# Minibinder mutations against a bacterial protein adenylyltransferase

The starting design is a 76-residue minibinder whose two helices lie against a largely helical face of the target, a bacterial protein adenylyltransferase. All structures and binding outcomes here are computed, not measured.

Target sequence: MSSIKYGTDDDPYSYKGTDILINKLDIRTNIILEKAEEEISTLAANSIDFSGLPFDANYWKSIHKLLFTDLYSWAGEFRTVNITKGSTIFCNPLYIDNELNKLFNNFNNMSSFSELSHSDLIQHVSEFYIELNLIHPFREGNGRSQRILFDHILANCGYSLEWNKITKDIWLQANICGVELNYKPMEDIISKCLKEF

Starting design: SWKDLSKEEKRKILLFANRDSKAQLEEQYAKVKELQIAAVKDGSKKAKQKARFKLALYNQAVRNYKQSLRKIKALE

Folding the sequences together gives this model.
Amino acid sequence: MSSIKYGTDDDPYSYKGTDILINKLDIRTNIILEKAEEEISTLAANSIDFSGLPFDANYWKSIHKLLFTDLYSWAGEFRTVNITKGSTIFCNPLYIDNELNKLFNNFNNMSSFSELSHSDLIQHVSEFYIELNLIHPFREGNGRSQRILFDHILANCGYSLEWNKITKDIWLQANICGVELNYKPMEDIISKCLKEF
Amino acid sequence: SWKDLSKEEKRKILLFANRDSKAQLEEQYAKVKELQIAAVKDGSKKAKQKARFKLALYNQAVRNYKQSLRKIKALE
Repeated sequence: MSSIKYGTDDDPYSYKGTDILINKLDIRTNIILEKAEEEISTLAANSIDFSGLPFDANYWKSIHKLLFTDLYSWAGEFRTVNITKGSTIFCNPLYIDNELNKLFNNFNNMSSFSELSHSDLIQHVSEFYIELNLIHPFREGNGRSQRILFDHILANCGYSLEWNKITKDIWLQANICGVELNYKPMEDIISKCLKEF
Repeated sequence: SWKDLSKEEKRKILLFANRDSKAQLEEQYAKVKELQIAAVKDGSKKAKQKARFKLALYNQAVRNYKQSLRKIKALE
């Protein structure tokens, strides 16, 4: 819900003197840009291929690129600036590649996801989601691209998530708790929304 | 908010967002058919699951497209 904040005077992603992201449609009002982003990315998702393994940083970049290439010149590229959301300080841009590689390598070395009990799967998915969210590798579009990434990861394991059952407030609280290593709220959400095929 | 926009501004956004959708859906349907054919040849549960997931994604894409068209028509 709350917007990602960056210092206005030195933000290379925004029009000079504003907090409005530079975009291919030359939109200069945040209300219009937010709506355009929603409408464009919703329909752009129609072209994303479900290809399966490997799930890695490049897979996430390709999702982000397809969602946002009509709107942002940096679609599919990791940010070069620090960003925050509320009191959460996200990964330093210099370390994004290394931190993502570590997280995805650990995930991919857990080759037995299909053999986990239902409760163990929920626990691992919840932790992985929160850890990737703490990286927040893009200037914008992290939430939408990450949800699609996890739809693909879970579909490869025979599951789906009903994202529409999650309110913004519940989602925000689960991520805040996860910053403090309390994964229970996220596990509760995933448990309610996870369905087998 | 969306309510603060003029009809013309809303229509421009929706038309731009929707400009390639029909061609994209036709391409995605072809990929569904490819996966369904591959699943018949393979016969495995995993191949069948992959085809079903692609079909489900395609069906959602069609719904999103139709919703966008309804929004555009409501602004005429």

The binder's first helix runs along target Ala36, Glu39, Ile40 and Leu43. Its second helix reaches from target Thr42 and Asn46 to a hydrophobic patch formed by Phe50, Ala155 and Phe197. Each variant is built on and compared with the incumbent, the best design so far.

## Ser1Asn and Ile13Val

Binder Ser1 grazes target Ile31, and Ile13 rests on target Ala36. The double mutant ranks worse and is dropped. Asn1 makes no lasting contact, while Val13 still reaches Ala36. Valine may fill that space less well, but the two effects cannot be separated.

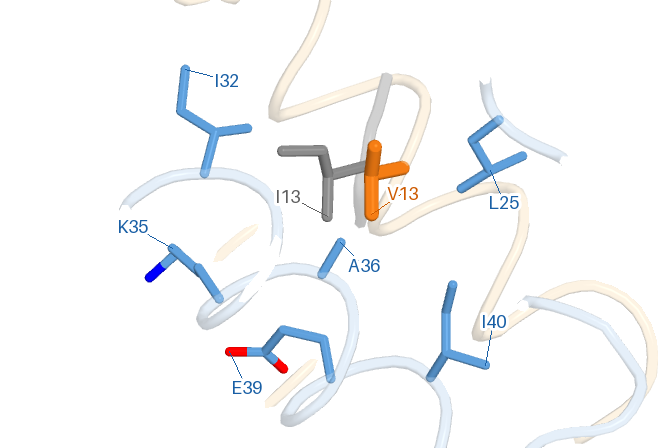
Ile13Val near target Ile32, Ala36 and Ile40, with the old side chain in gray, the new one in orange and target residues in blue. Throughout, dashed lines are the polar contacts of just the one model drawn; the text counts only contacts that most of the models share.

## Phe53Val

Binder Phe53 sits against target Phe50, Ala155 and Phe197. With valine there, predicted affinity is lower, so phenylalanine stays. Val53 touches the same three residues, but binder Lys50 loses target Phe50, and new hydrogen bonds elsewhere do not compensate. A small branched side chain probably covers this patch less fully than a ring.

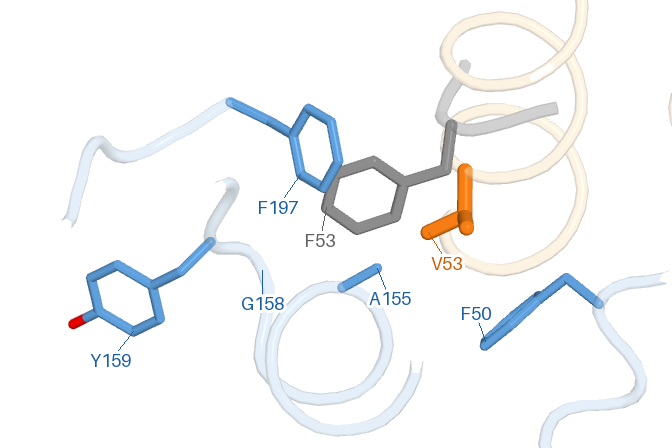
Phe53Val with target Phe50, Ala155 and Phe197.

## Arg52Met

Binder Arg52 only brushes target Phe197. Methionine ranks about the same and is not kept. It does settle against the ring, but that extra contact apparently adds little.

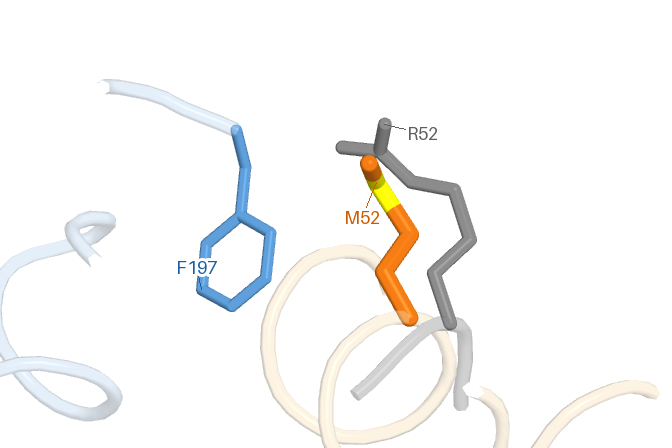
Arg52Met beside target Phe197.

## Asn64Phe

Binder Asn64 leans on target Thr42. The predicted effect of phenylalanine is neutral, and the incumbent stands. The ring finds only the same threonine, which suggests there is no pocket here to reward bulk.

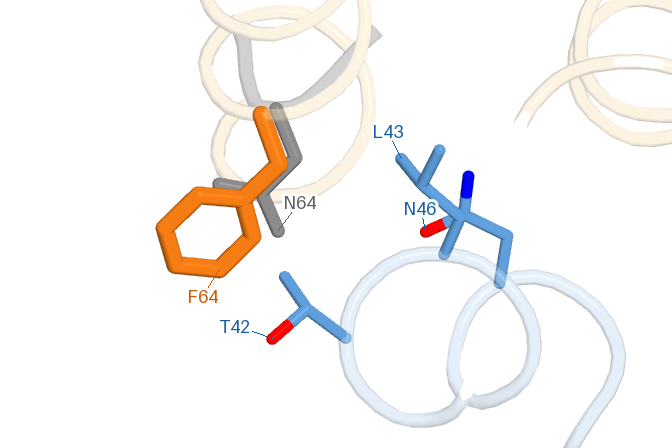
Asn64Phe with target Thr42, Leu43 and Asn46.

## Ala56Ile

Binder Ala56 has no stable contact with the target. The isoleucine variant ranks better and becomes the incumbent. Ile56 reaches target Phe197, and binder Arg52 gains a hydrogen bond to that residue's backbone, although binder Gln24 and Lys31 lose some packing. The larger hydrocarbon side chain likely helps by burying more of the aromatic ring.

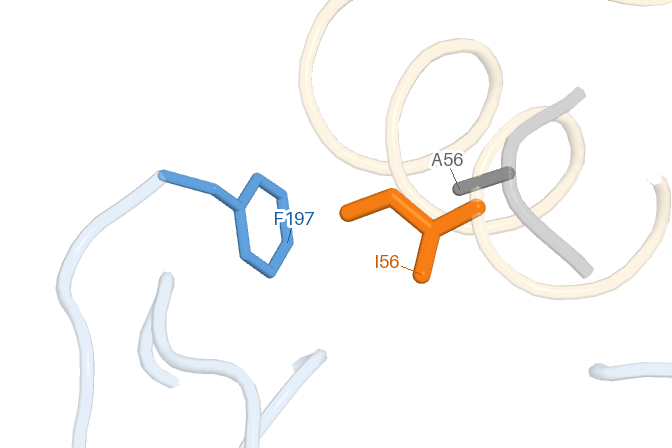
Ala56Ile beside target Phe197.

## Ala17Gly and Leu57Lys

Binder Ala17 nestles against target Glu39 and Ile40, while Leu57 lightly touches target Phe50. The pair is strongly disfavored by the calculation and is discarded. Gly17 only skims target Ile40 and Leu43, and Lys57 forms a salt bridge with target Asp151. Glycine may cost packing and helix stability, or lysine may put charge too near the hydrophobic patch; either could explain the drop.

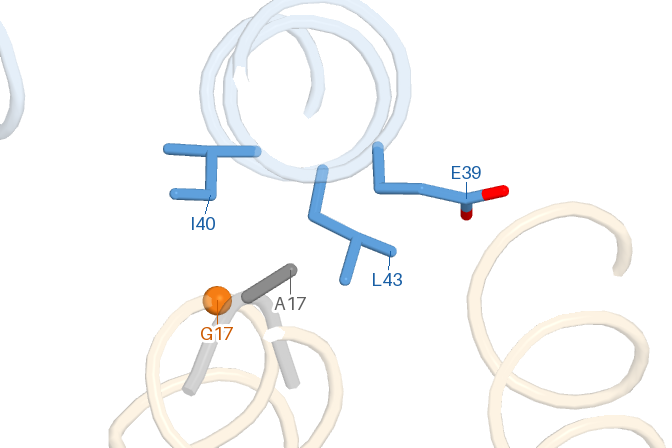
Ala17Gly with target Glu39, Ile40 and Leu43.

## Gln49Arg

In the incumbent, binder Gln49 lies against target Phe197. Arginine leaves predicted affinity essentially unchanged and is not adopted. It hydrogen-bonds to the backbone of target Asn156 and Cys157 and adds packing on Cys157 and Gly158. These bonds may do little more than replace bonds to water.

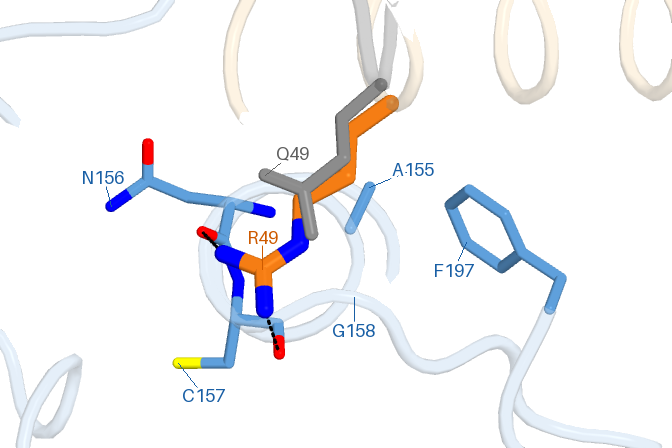
Gln49Arg with target Asn156, Cys157, Gly158 and Phe197.

## Leu14Lys

Binder Leu14 presses on target Glu39. The lysine variant is expected to be a much weaker binder, so leucine remains. Lys14 keeps that packing and forms a salt bridge with Glu39, but binder Lys71 loses its own bridge to the same glutamate. The mutation seems to trade one ion pair for another while giving up a hydrophobic side chain.

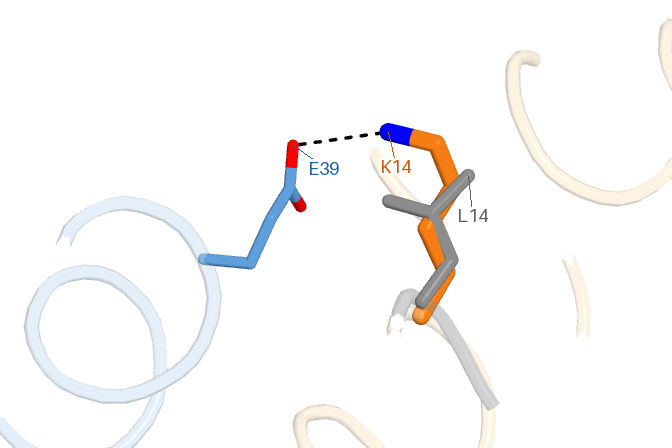
Leu14Lys beside target Glu39.

## Phe53Val on the Ile56 background

With Ile56 present, binder Phe53 touches target Asp151 and His152 as well as Phe50, Ala155 and Phe197. Valine ranks worse and is set aside. It misses Asp151 and His152, and binder Lys50 again loses target Phe50. Ile56 apparently cannot stand in for the ring.

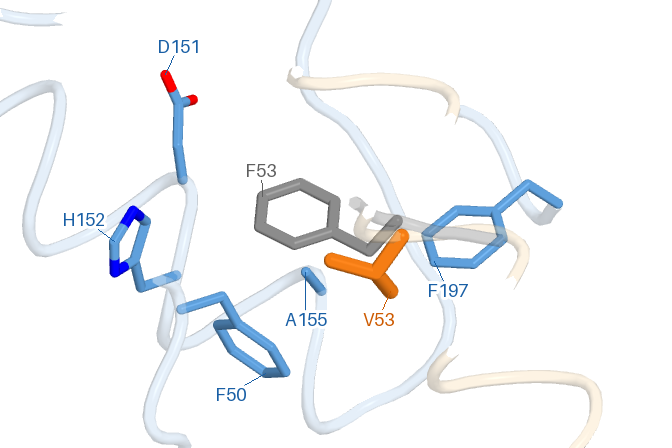
Phe53Val with target Phe50, Asp151, His152, Ala155 and Phe197.

## Gln49Arg and Arg52Glu

Binder Gln49 and Arg52 both touch target Phe197, and Arg52 also hydrogen-bonds to its backbone. The calculation has no real preference, so the incumbent stays. Arg49 makes the same contacts as before, while Glu52 keeps the packing but loses the hydrogen bond. That bond, and the charge at position 52, appear to matter little.

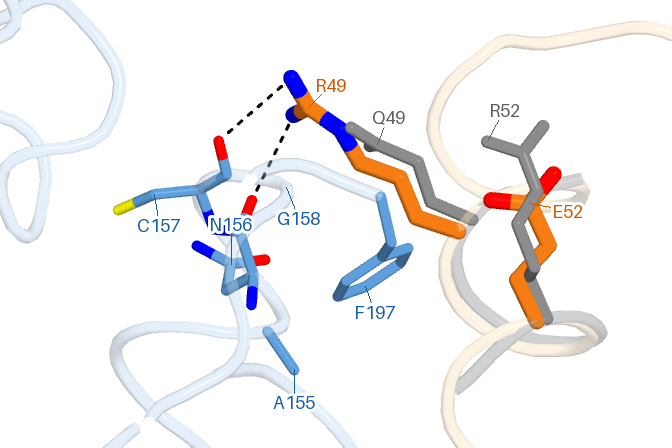
Gln49Arg and Arg52Glu with target Asn156, Cys157, Gly158 and Phe197.

## Val62Ile

Binder Val62 makes no steady contact with the target. Isoleucine ranks about level and is not retained. It too stays clear of the target, as fits a conservative change outside the interface.

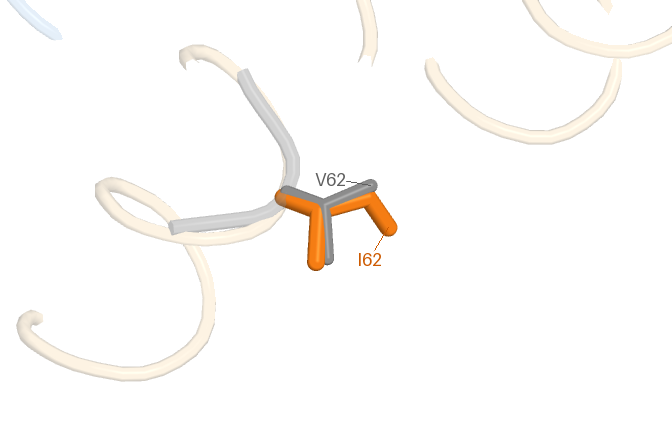
Val62Ile, with no target residue close enough to draw.

## Lys12Pro and Gln49Arg

Binder Lys12, in the first helix, has no lasting target contact, and Gln49 rests on target Phe197. The predicted effect is positive, and both mutations enter the incumbent. Arg49 bonds to the backbone of target Asn156 and lies against Cys157, Gly158 and Phe197, while binder Arg52 loses its backbone hydrogen bond. Pro12 does not engage the target.

Because Gln49Arg alone was neutral, the gain seems to need the proline, by itself or together with the arginine. The contacts do not explain it, though proline could alter the shape of the helix.

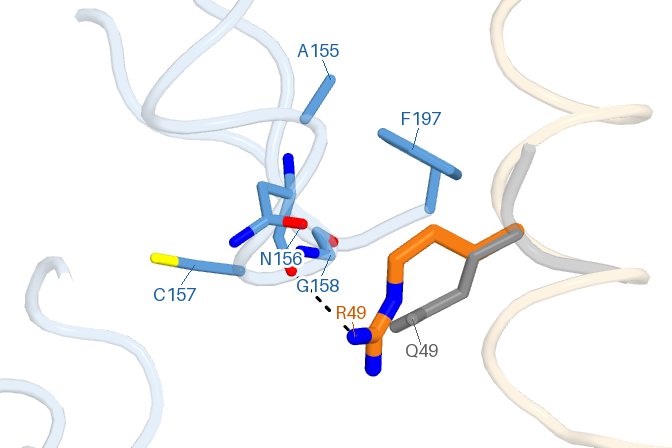
Gln49Arg with target Asn156, Cys157, Gly158 and Phe197.

## Asn64Asp

Binder Asn64 still sits on target Thr42. Predicted affinity holds steady with aspartate, which is not carried forward. Asp64 keeps Thr42 and adds a hydrogen bond to target Asn46. Together with the phenylalanine result, this suggests a tolerant position.

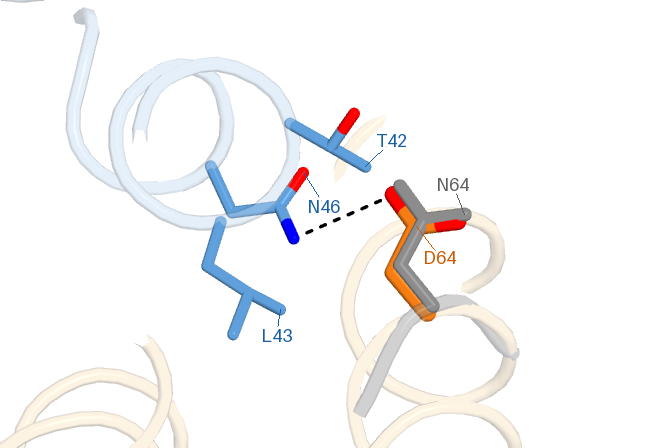
Asn64Asp with target Thr42, Leu43 and Asn46.

## Ile13Ala and Asn18Gln

Binder Ile13 contacts target Ala36, and Asn18 contacts target Leu43. This variant ranks far worse and is dropped. Ala13 still touches Ala36, but the longer Gln18 hardly meets Leu43. Both variants that shrink position 13 fare poorly, which hints that its bulk matters, though each carries a second mutation.

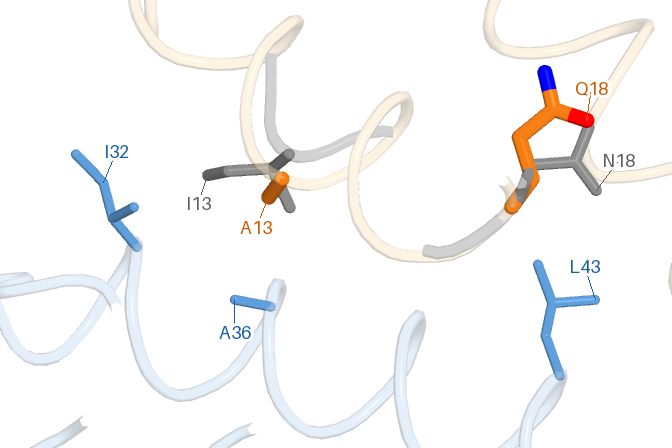
Ile13Ala and Asn18Gln with target Ile32, Ala36 and Leu43.

## Lys10Gln

Binder Lys10 has no persistent partner on the target. The predicted effect of glutamine is negligible, and lysine stays. Gln10 finds no partner either, so this charge seems dispensable.

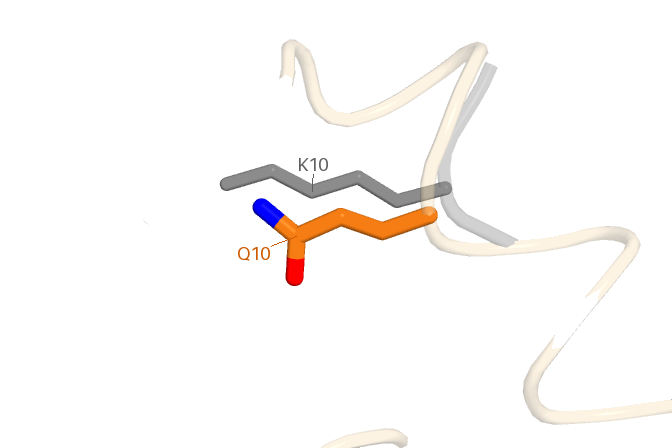
Lys10Gln, with no target residue near enough to show.

## Glu27Ala and Val62Ile

Neither binder Glu27 nor Val62 holds a contact with the target. The variant ranks about the same and is not kept. Both replacements also remain off the interface, which probably explains the indifference.

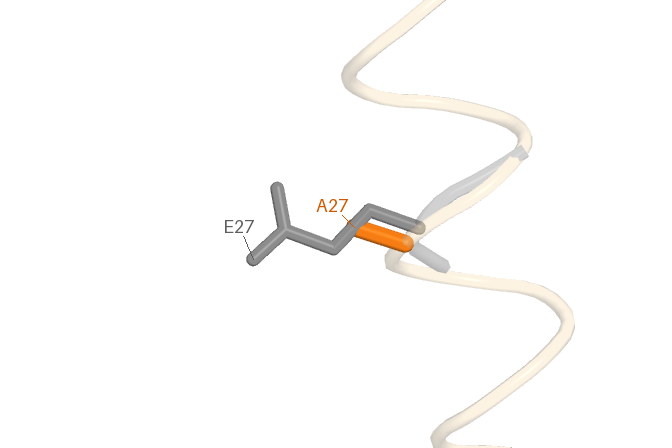
Glu27Ala, with no target residue within drawing range.

## Ser21Gly

Binder Ser21, in the first helix, grazes target Leu43. Glycine is favored by the calculation and joins the incumbent. Gly21 has no steady contact itself, but binder Gln28 now packs against target Asn46, Ala61 makes a backbone hydrogen bond to the same residue, and Lys31 regains its packing on target Asp49. Removing the side chain may let the binder settle more closely along the target helix.

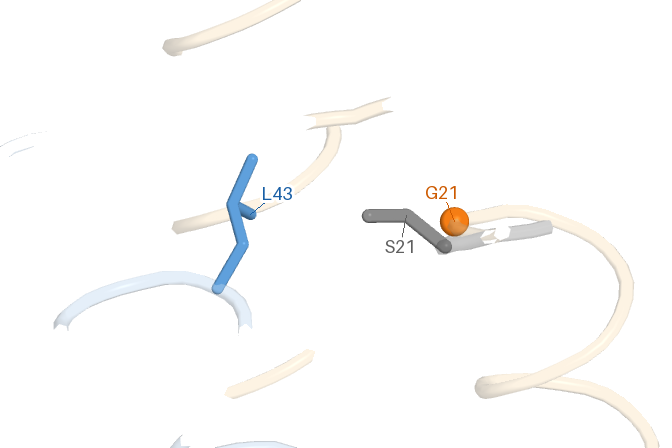
Ser21Gly beside target Leu43.

## The final design

The best design carries Lys12Pro, Ser21Gly, Gln49Arg and Ala56Ile. It ranks far better than the start, and its interface is predicted with confidence.

Final sequence: SWKDLSKEEKRPILLFANRDGKAQLEEQYAKVKELQIAAVKDGSKKAKRKARFKLILYNQAVRNYKQSLRKIKALE

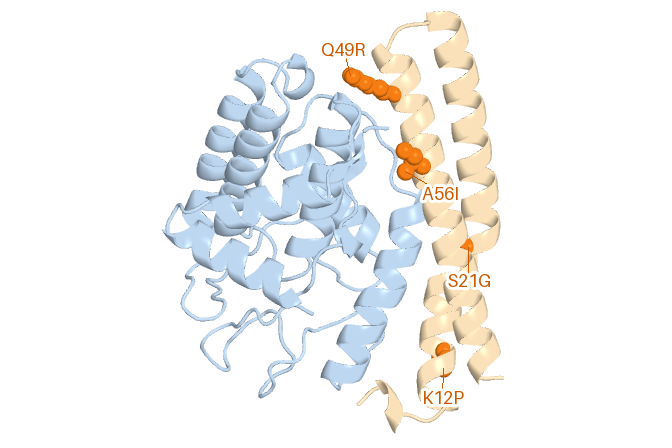
The final complex, with the target in pale blue, the binder in pale orange and side chains that differ from the start as orange spheres.

## What this target wants from a binder

The predictions favor hydrophobic coverage of the patch around target Phe50, Ala155 and Phe197, with an aromatic ring at binder position 53 and isoleucine rather than alanine at 56. Along target Ala36 to Leu43, they favor leucine at binder position 14 and glycine at 21. Keeping binder Ile13, Ala17, Asn18 and Leu57 and including Pro12 with Arg49 is also favored, though that evidence comes from paired mutations.

The modelled interface retains salt bridges from binder Arg19 to target Asp70, from binder Lys31 and Lys54 to target Asp49, and from binder Lys71 to target Glu39; none of these binder residues was mutated. Binder positions 10, 27, 52, 62 and 64 tolerate the changes tried.

The calculations argue against shrinking Phe53 or trading hydrophobic side chains for lysine to reach a nearby acid. An added hydrogen bond or salt bridge does not by itself mean higher predicted affinity.